Biochemist: The target is a ligand-binding sensor domain-containing protein from Bacillota, possibly just one domain of it, and the binder is a nanobody.

Target sequence: MTKVTVVKQPLEDLNKVKLVDIIDVKFLQTFQDNFAEAVGVASIAVDIEGKPVTNPSNFTIFCMTHTRESKVGNKRCMECDSKGGEESARTGKPAIYDCHAGLVDFAAPIILEGKQIGTMLGGQVLTSSPDEGKFRQIAQDIGVNPDEYMKSLSEIKQVPRKSVEAAAHVLYLVANTLSKM

Starting nanobody: QVQLQESGGGLVQAGGSLRLSCAASGRTFSDYAMGWFRQAPGKEREFVAAISSRGGRTYDADSVKGRFAISRDNAKNTVYLQMNSLKPEDTAVYYCAAGFFIQYARDEEFYPYWGQGTQVTVSS

The predicted pose of the binder on its target:
Amino acid sequence: MTKVTVVKQPLEDLNKVKLVDIIDVKFLQTFQDNFAEAVGVASIAVDIEGKPVTNPSNFTIFCMTHTRESKVGNKRCMECDSKGGEESARTGKPAIYDCHAGLVDFAAPIILEGKQIGTMLGGQVLTSSPDEGKFRQIAQDIGVNPDEYMKSLSEIKQVPRKSVEAAAHVLYLVANTLSKM
Amino acid sequence: QVQLQESGGGLVQAGGSLRLSCAASGRTFSDYAMGWFRQAPGKEREFVAAISSRGGRTYDADSVKGRFAISRDNAKNTVYLQMNSLKPEDTAVYYCAAGFFIQYARDEEFYPYWGQGTQVTVSS
């Protein structure tokens, strides 16, 4: 089992500590890949600003190729990723939410000595049939071709809400374990 | 998960042209944003050009703007760098790279997959 090492830092330097400085990124990537495969969701880890720290696992064309390749779309994705972690940290529970692009995501914060330094994310699924008008409006808002956006949406898995909740709890438990190391 | 092989390098006179190719094998090429980087002897590797997974967005370094053009053919799993009006300062090893995030195209950290490079030498 790969050892996770927490770097000891002076308290006044905690604002400079990055997730990559204290977590074995290879370990995080391996867990993330297997979690995403086993559960059937997308997953990624990001820093406090929502900037990727790991390579994406099981990302959909809807998110990877369309939403995140739009400048507006990517900015909103980063904001959602960061905010999801902040909400989870605030409540002490996994955050499950609709992202700005209308898919269901979930988040769990990685915390070092009381300070959030990153977020583990999963999702890119639906829990009900999509409202075509809503998603076409989102495409227009972020500058993506609505027909291509809707075509990519057809590959998005619909999963039971309870499955999302279970996956979110697993991710939260792992993130909490990493936080206590 | 993707393997990259550059070709098309060589010796060319100043003012001449070359077309570099980068063939991809392994997992799906069309999922990747692609980039070209170069490294001259004794210098740090620098960004040259990048193209989004579907080809809709391209980025060029200021030093090559108007002279180099990146393109891709997803049916052939190949990315190209058309190099025109070559100068001696373009002499370098050119590397093809594949990554996920076109918005970070200039930052080599965001490219997990790299080719072995092809030498371009521009004589005066």

With residues numbered sequentially along each chain, not by an antibody scheme, how does the starting design sit?

Structural biologist: Every structure and binding outcome here is computed, and none is measured. In CDR3, the binder's F100 rests on the target's N55, P56 and M64, and F101 on I44, P52 and P56. Binder Y104 lies against target K51 and P52, F110 against K51, and P112 against N55, while Q103 hydrogen-bonds to target N74. From CDR2, S53 hydrogen-bonds to target E69 and R54 leans on T65. This design is our first reference, the best so far against which a candidate is compared.

Biochemist: What's the binding verdict on the binder swaps F101→N and Y104→F together?

Structural biologist: Very unfavorable, with much weaker binding predicted. F101 covers a nonpolar patch at the target's I44, P52 and P56, and Y104 touches K51 and P52. The candidate has no reliable placement, so there are no new contacts to read. A small polar amide seems a poor substitute for a ring on that patch, but this pair cannot separate the two swaps.

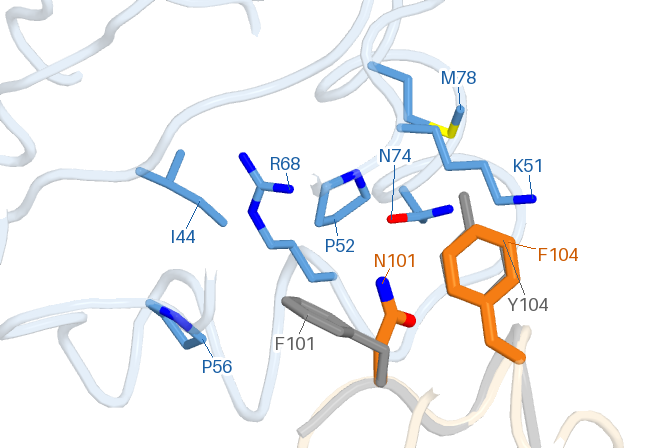
F101→N and Y104→F laid onto the reference pose near target I44, K51, P52 and P56, with old side chains gray, new ones orange and target residues blue. In every panel, a dashed line is a polar contact in that particular model; some don't hold up in repeat predictions, and the text doesn't count them.

Biochemist: Which direction does affinity move with Q103→E?

Structural biologist: Hardly anywhere, by the prediction. The glutamine's hydrogen bond to target N74 gives way to a salt bridge with R68 and contact with M78, and the binder's G56 gains a backbone hydrogen bond to target E69. The cost of stripping water from a charged group may cancel those gains. Q103 stays.

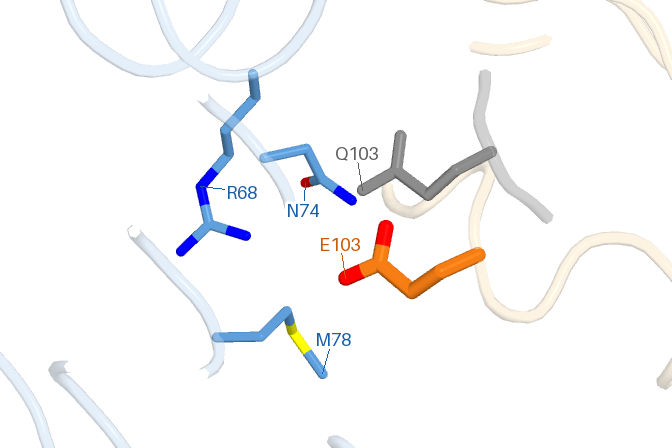
Q103→E with target R68, N74 and M78.

Biochemist: How does the F101→E candidate compare with the reference?

Structural biologist: It is predicted to bind far more weakly. The ring's contacts with target I44, P52 and P56 are gone, and no dependable pose emerges. This swap comes alone, so position 101 itself matters, probably because a carboxylate cannot replace a broad nonpolar surface.

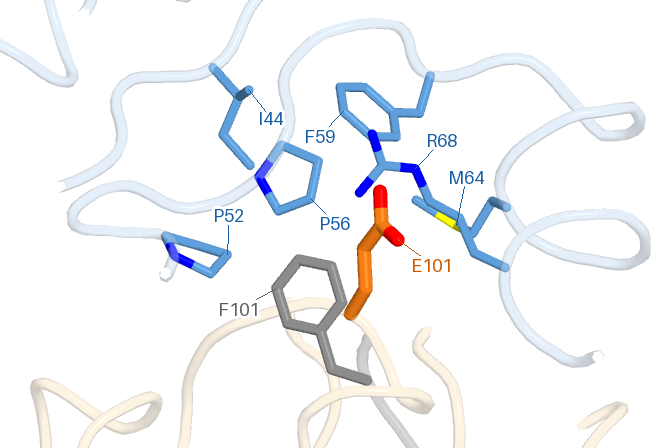
F101→E with target I44, P52, P56, F59, M64 and R68.

Biochemist: Would you keep Y59→L or drop it?

Structural biologist: Either way; the modelled binding doesn't really shift. Neither tyrosine nor leucine at this CDR2 position makes lasting contact with the target, so there is little to gain or lose. The reference keeps Y59.

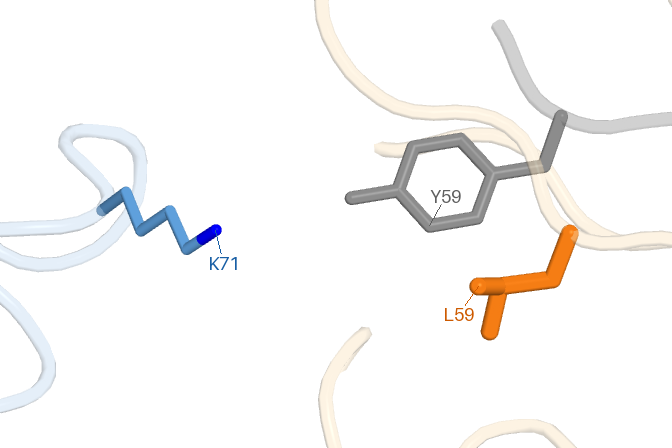
Y59→L with target K71.

Biochemist: Does R57→N reduce affinity?

Structural biologist: Yes, predicted affinity decreases. This CDR2 arginine only grazes the target's E69 and K71, yet with asparagine the placement becomes uncertain. Such light contact doesn't explain the loss, though a positive charge near E69 might help.

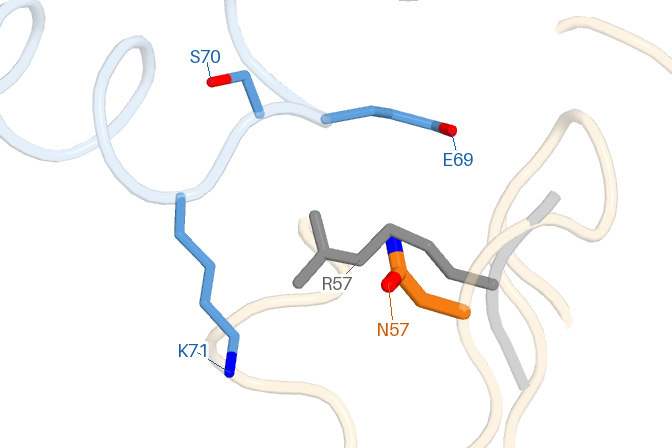
R57→N with target E69, S70 and K71.

Biochemist: Does R57→F strengthen or weaken the complex?

Structural biologist: It weakens the computed complex. Again the glancing contact with target E69 and K71 gives way to an unsettled pose. With both a small polar and a large aromatic replacement falling short, arginine's charge or flexible reach may be what counts. R57 stays.

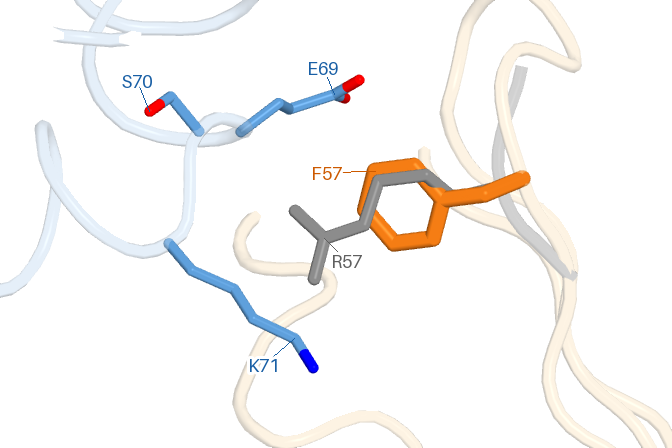
R57→F laid onto the reference pose near target E69, S70 and K71.

Biochemist: What's the verdict on Q103→F?

Structural biologist: Very favorable, with much stronger binding predicted. Where glutamine offers a hydrogen bond to target N74, the ring lies across E69, S70, K71 and N74. The binder's F101 also picks up target M64. Even polar residues have carbon-rich stretches for a ring to cover, and since glutamate changes little here, broad packing seems worth more than polar pairing. This candidate becomes the reference.

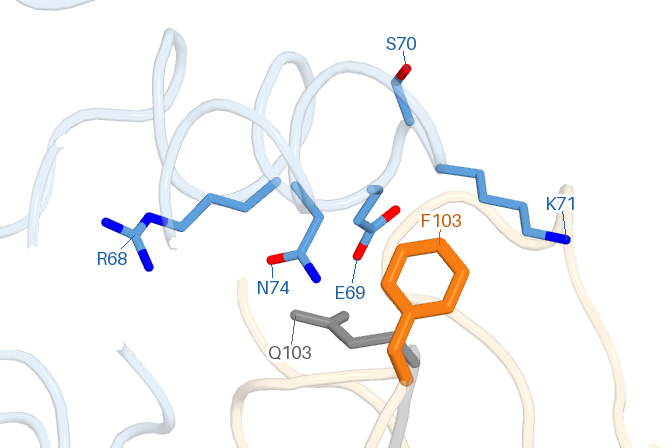
Q103→F with target R68, E69, S70, K71 and N74.

Biochemist: Which way does affinity go with F101→V plus I102→L?

Structural biologist: Steeply downward in the prediction. In the reference, F101 spans target I44, P52, P56 and M64, and I102 sits against E69. The candidate finds no convincing pose. Valine is nonpolar but may be too short to fill the ring's place, and leucine changes the branching next door. Either could contribute, and neither is kept.

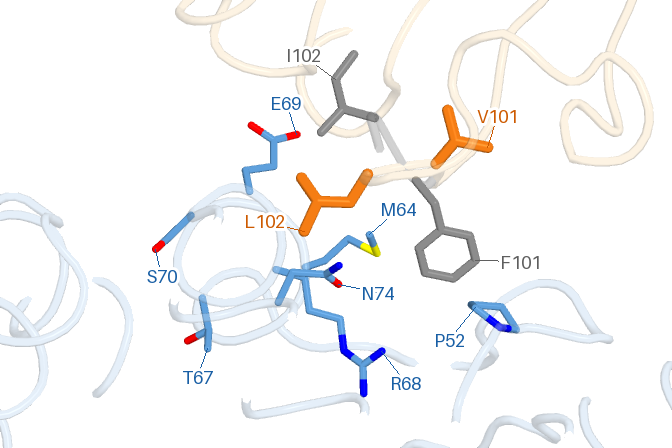
F101→V and I102→L laid onto the reference pose near target P52, M64, R68 and E69.

Biochemist: Describe how the D31→N candidate binds compared with the reference.

Structural biologist: It is expected to bind more tightly. Before and after, this CDR1 residue just brushes the target's helical I61, M64 and T65, so the contacts don't account for the gain. Perhaps a neutral amide is more comfortable than a charge beside that largely nonpolar surface. N31 joins F103 in the reference.

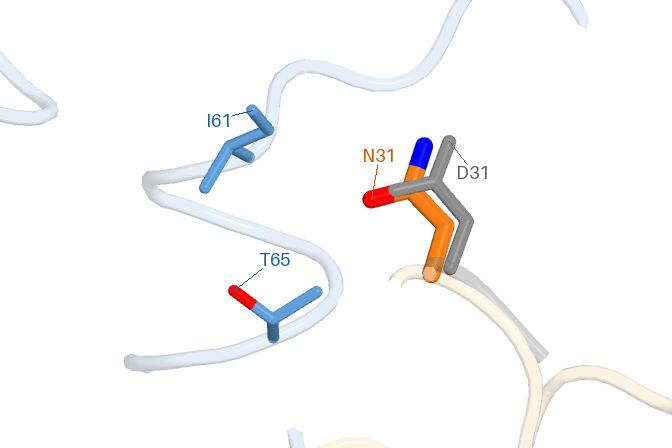
D31→N with target I61 and T65.

Biochemist: Keep or drop I102→H with E108→Q?

Structural biologist: Drop it; predicted binding suffers badly. The binder's I102 presses on target E69, whereas E108 has no persistent contact, and the candidate cannot be placed with confidence. Trading a branched aliphatic side chain for a polar ring at the interface is the likelier cause, but the pair doesn't prove it.

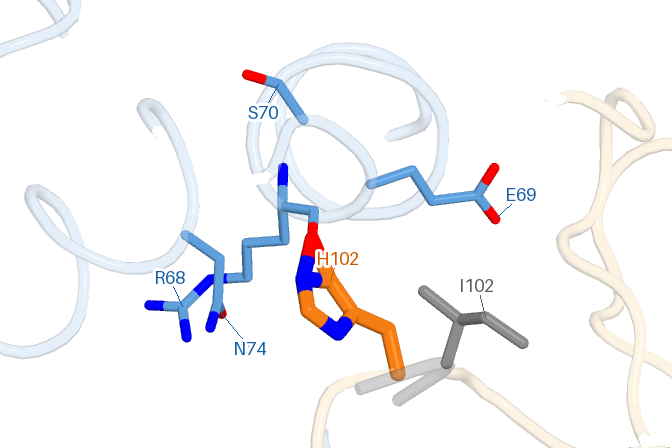
I102→H with target R68, E69, S70 and N74.

Biochemist: Does F100→M lower affinity?

Structural biologist: Yes, the modelled affinity falls. Methionine still reaches target P56 and M64 but loses the ring's contact with N55. A flexible chain probably covers this surface less fully than a flat ring, so F100 stays.

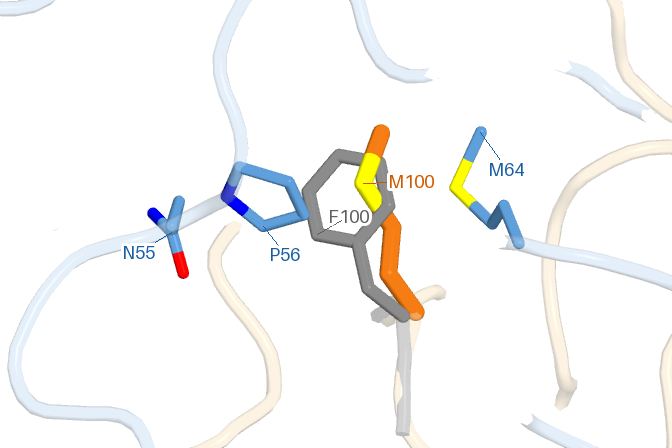
F100→M with target N55, P56 and M64.

Biochemist: Do S52→P and E109→H together strengthen or weaken the complex?

Structural biologist: They are predicted to strengthen it. Binder position 52 only skims target E69, as serine or proline. E109 has no stable contact, but H109 hydrogen-bonds to the backbone of target V53 and makes a backbone hydrogen bond with N55. The binder's N31 also settles onto target I61, while F110 loses its packing on K51 and P112 loosens from N55. The new bonds are an appealing explanation, but proline could also help by stiffening CDR2, and neither swap appears alone. Both enter the reference.

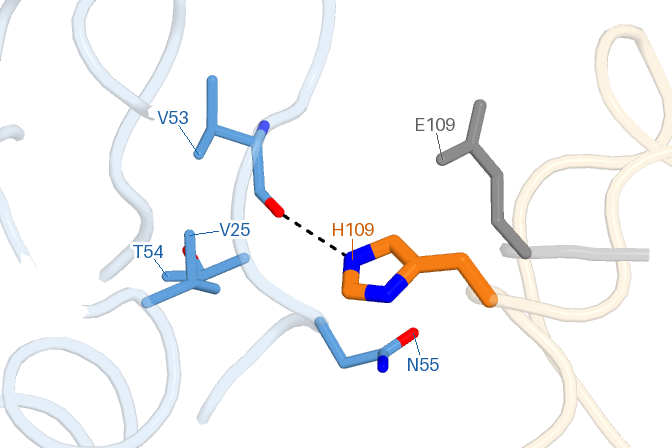
E109→H with target V25, V53, T54 and N55.

Biochemist: What's the binding verdict on Y104→S?

Structural biologist: Indifferent, with no real change predicted. Tyrosine lies on target K51 and P52, and serine makes no regular contact, so that packing appears dispensable. This also points to F101→N as the likelier source of the loss when it is paired with Y104→F. The reference retains Y104.

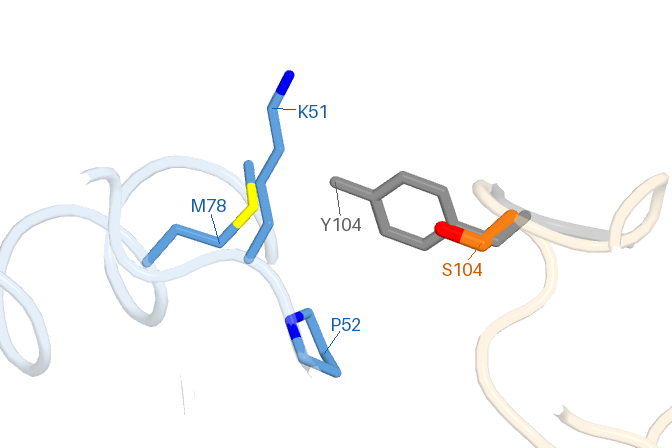
Y104→S with target K51, P52 and M78.

Biochemist: Where does affinity move with P112→D?

Structural biologist: Sharply downward, as computed. Proline hardly meets target N55, and aspartate gains a hydrogen bond to it. Elsewhere, though, binder N31 loses target I61, S53 loses its packing on T65, and H109 loses its bond to the V53 backbone. Proline may hold the base of CDR3 in a shape that supports the wider interface, so it stays.

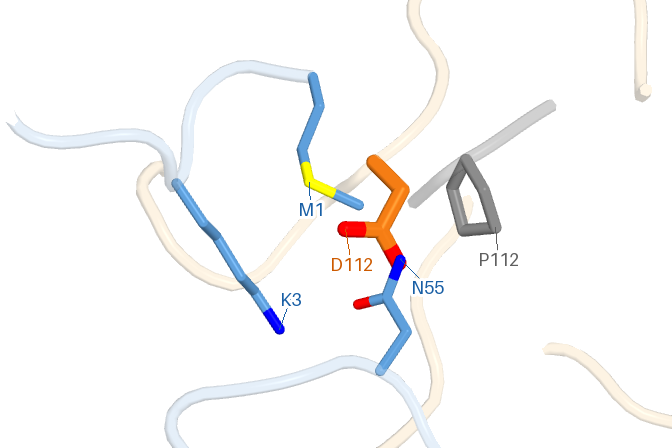
P112→D with target M1, K3 and N55.

Biochemist: How does the F110→W candidate bind relative to the reference?

Structural biologist: More weakly, according to the prediction. Phenylalanine touches target P52, and tryptophan extends over V53, T54 and N55 as well, but the binder's H109 loses its backbone hydrogen bond with N55. The larger ring may crowd its neighbor off that loop. F110 remains.

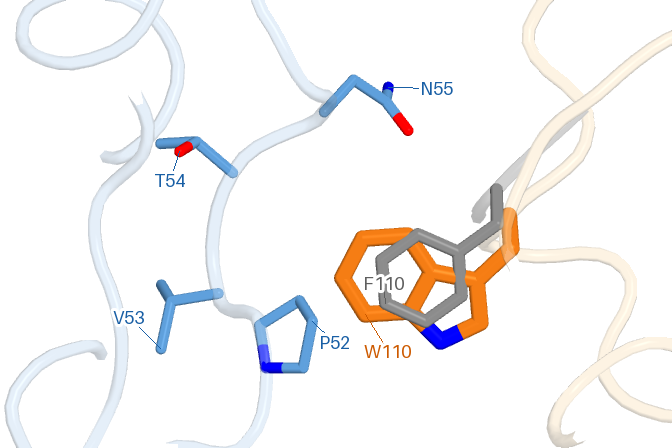
F110→W with target P52, V53, T54 and N55.

Biochemist: Would you keep or drop I102→D?

Structural biologist: Drop it; expected binding is far weaker. Isoleucine rests against target E69, and with aspartate no trustworthy pose is found. Lost packing and repulsion between neighboring acids are both plausible. The leucine and histidine candidates also fare badly, which fits a need for isoleucine's shape, although both carry a second swap.

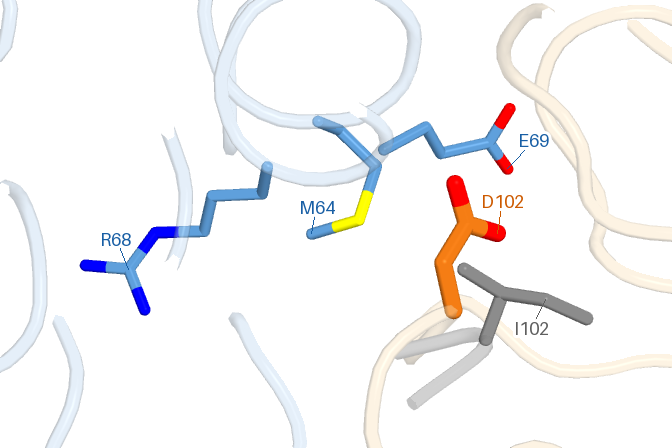
I102→D laid onto the reference pose near target M64, R68 and E69.

Biochemist: Which design comes out best overall?

Structural biologist: The one carrying D31→N, S52→P, Q103→F and E109→H. It is predicted to bind far better than the starting nanobody, and its modelled interface is confident.

Final sequence: QVQLQESGGGLVQAGGSLRLSCAASGRTFSNYAMGWFRQAPGKEREFVAAIPSRGGRTYDADSVKGRFAISRDNAKNTVYLQMNSLKPEDTAVYYCAAGFFIFYARDEHFYPYWGQGTQVTVSS

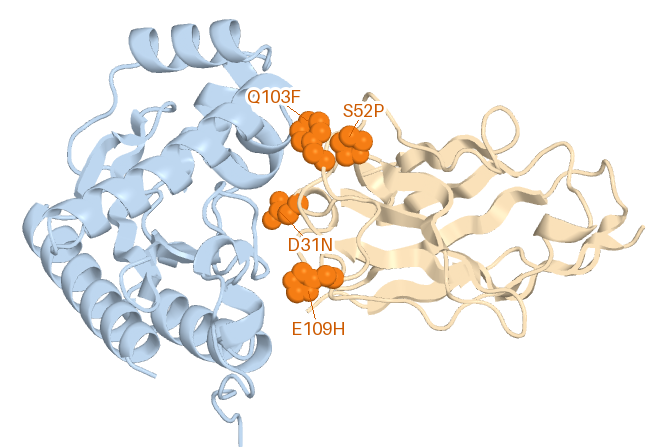
The whole final complex, with the target pale blue, the binder pale orange and side chains that differ from the start as orange spheres.

Biochemist: So what does this target want from a binder?

Structural biologist: The predictions favor a large nonpolar stretch in CDR3. The binder's F100 covers target N55, P56 and M64, and F101 ends up against I44, P52, P56, F59, M64 and R68. Next come a branched I102 against target E69 and an aromatic F103 across E69, S70, K71 and N74.

Around that core, they favor neutral N31 by target I61 and, as a pair, proline at binder position 52 with H109 bonding to the target's V53 and N55. R57 and P112 are worth retaining despite their light contacts. Binder S53 bonds to target E69, and R54 lies on T65 and H66 with a salt bridge to E148, though neither is varied. Binder positions 59 and 104 look tolerant.

The predictions argue against acids at binder positions 101, 102 and 112, methionine in place of the ring at 100, and extra bulk at 110. An added hydrogen bond or a wider contact is no sure gain when it costs interactions elsewhere.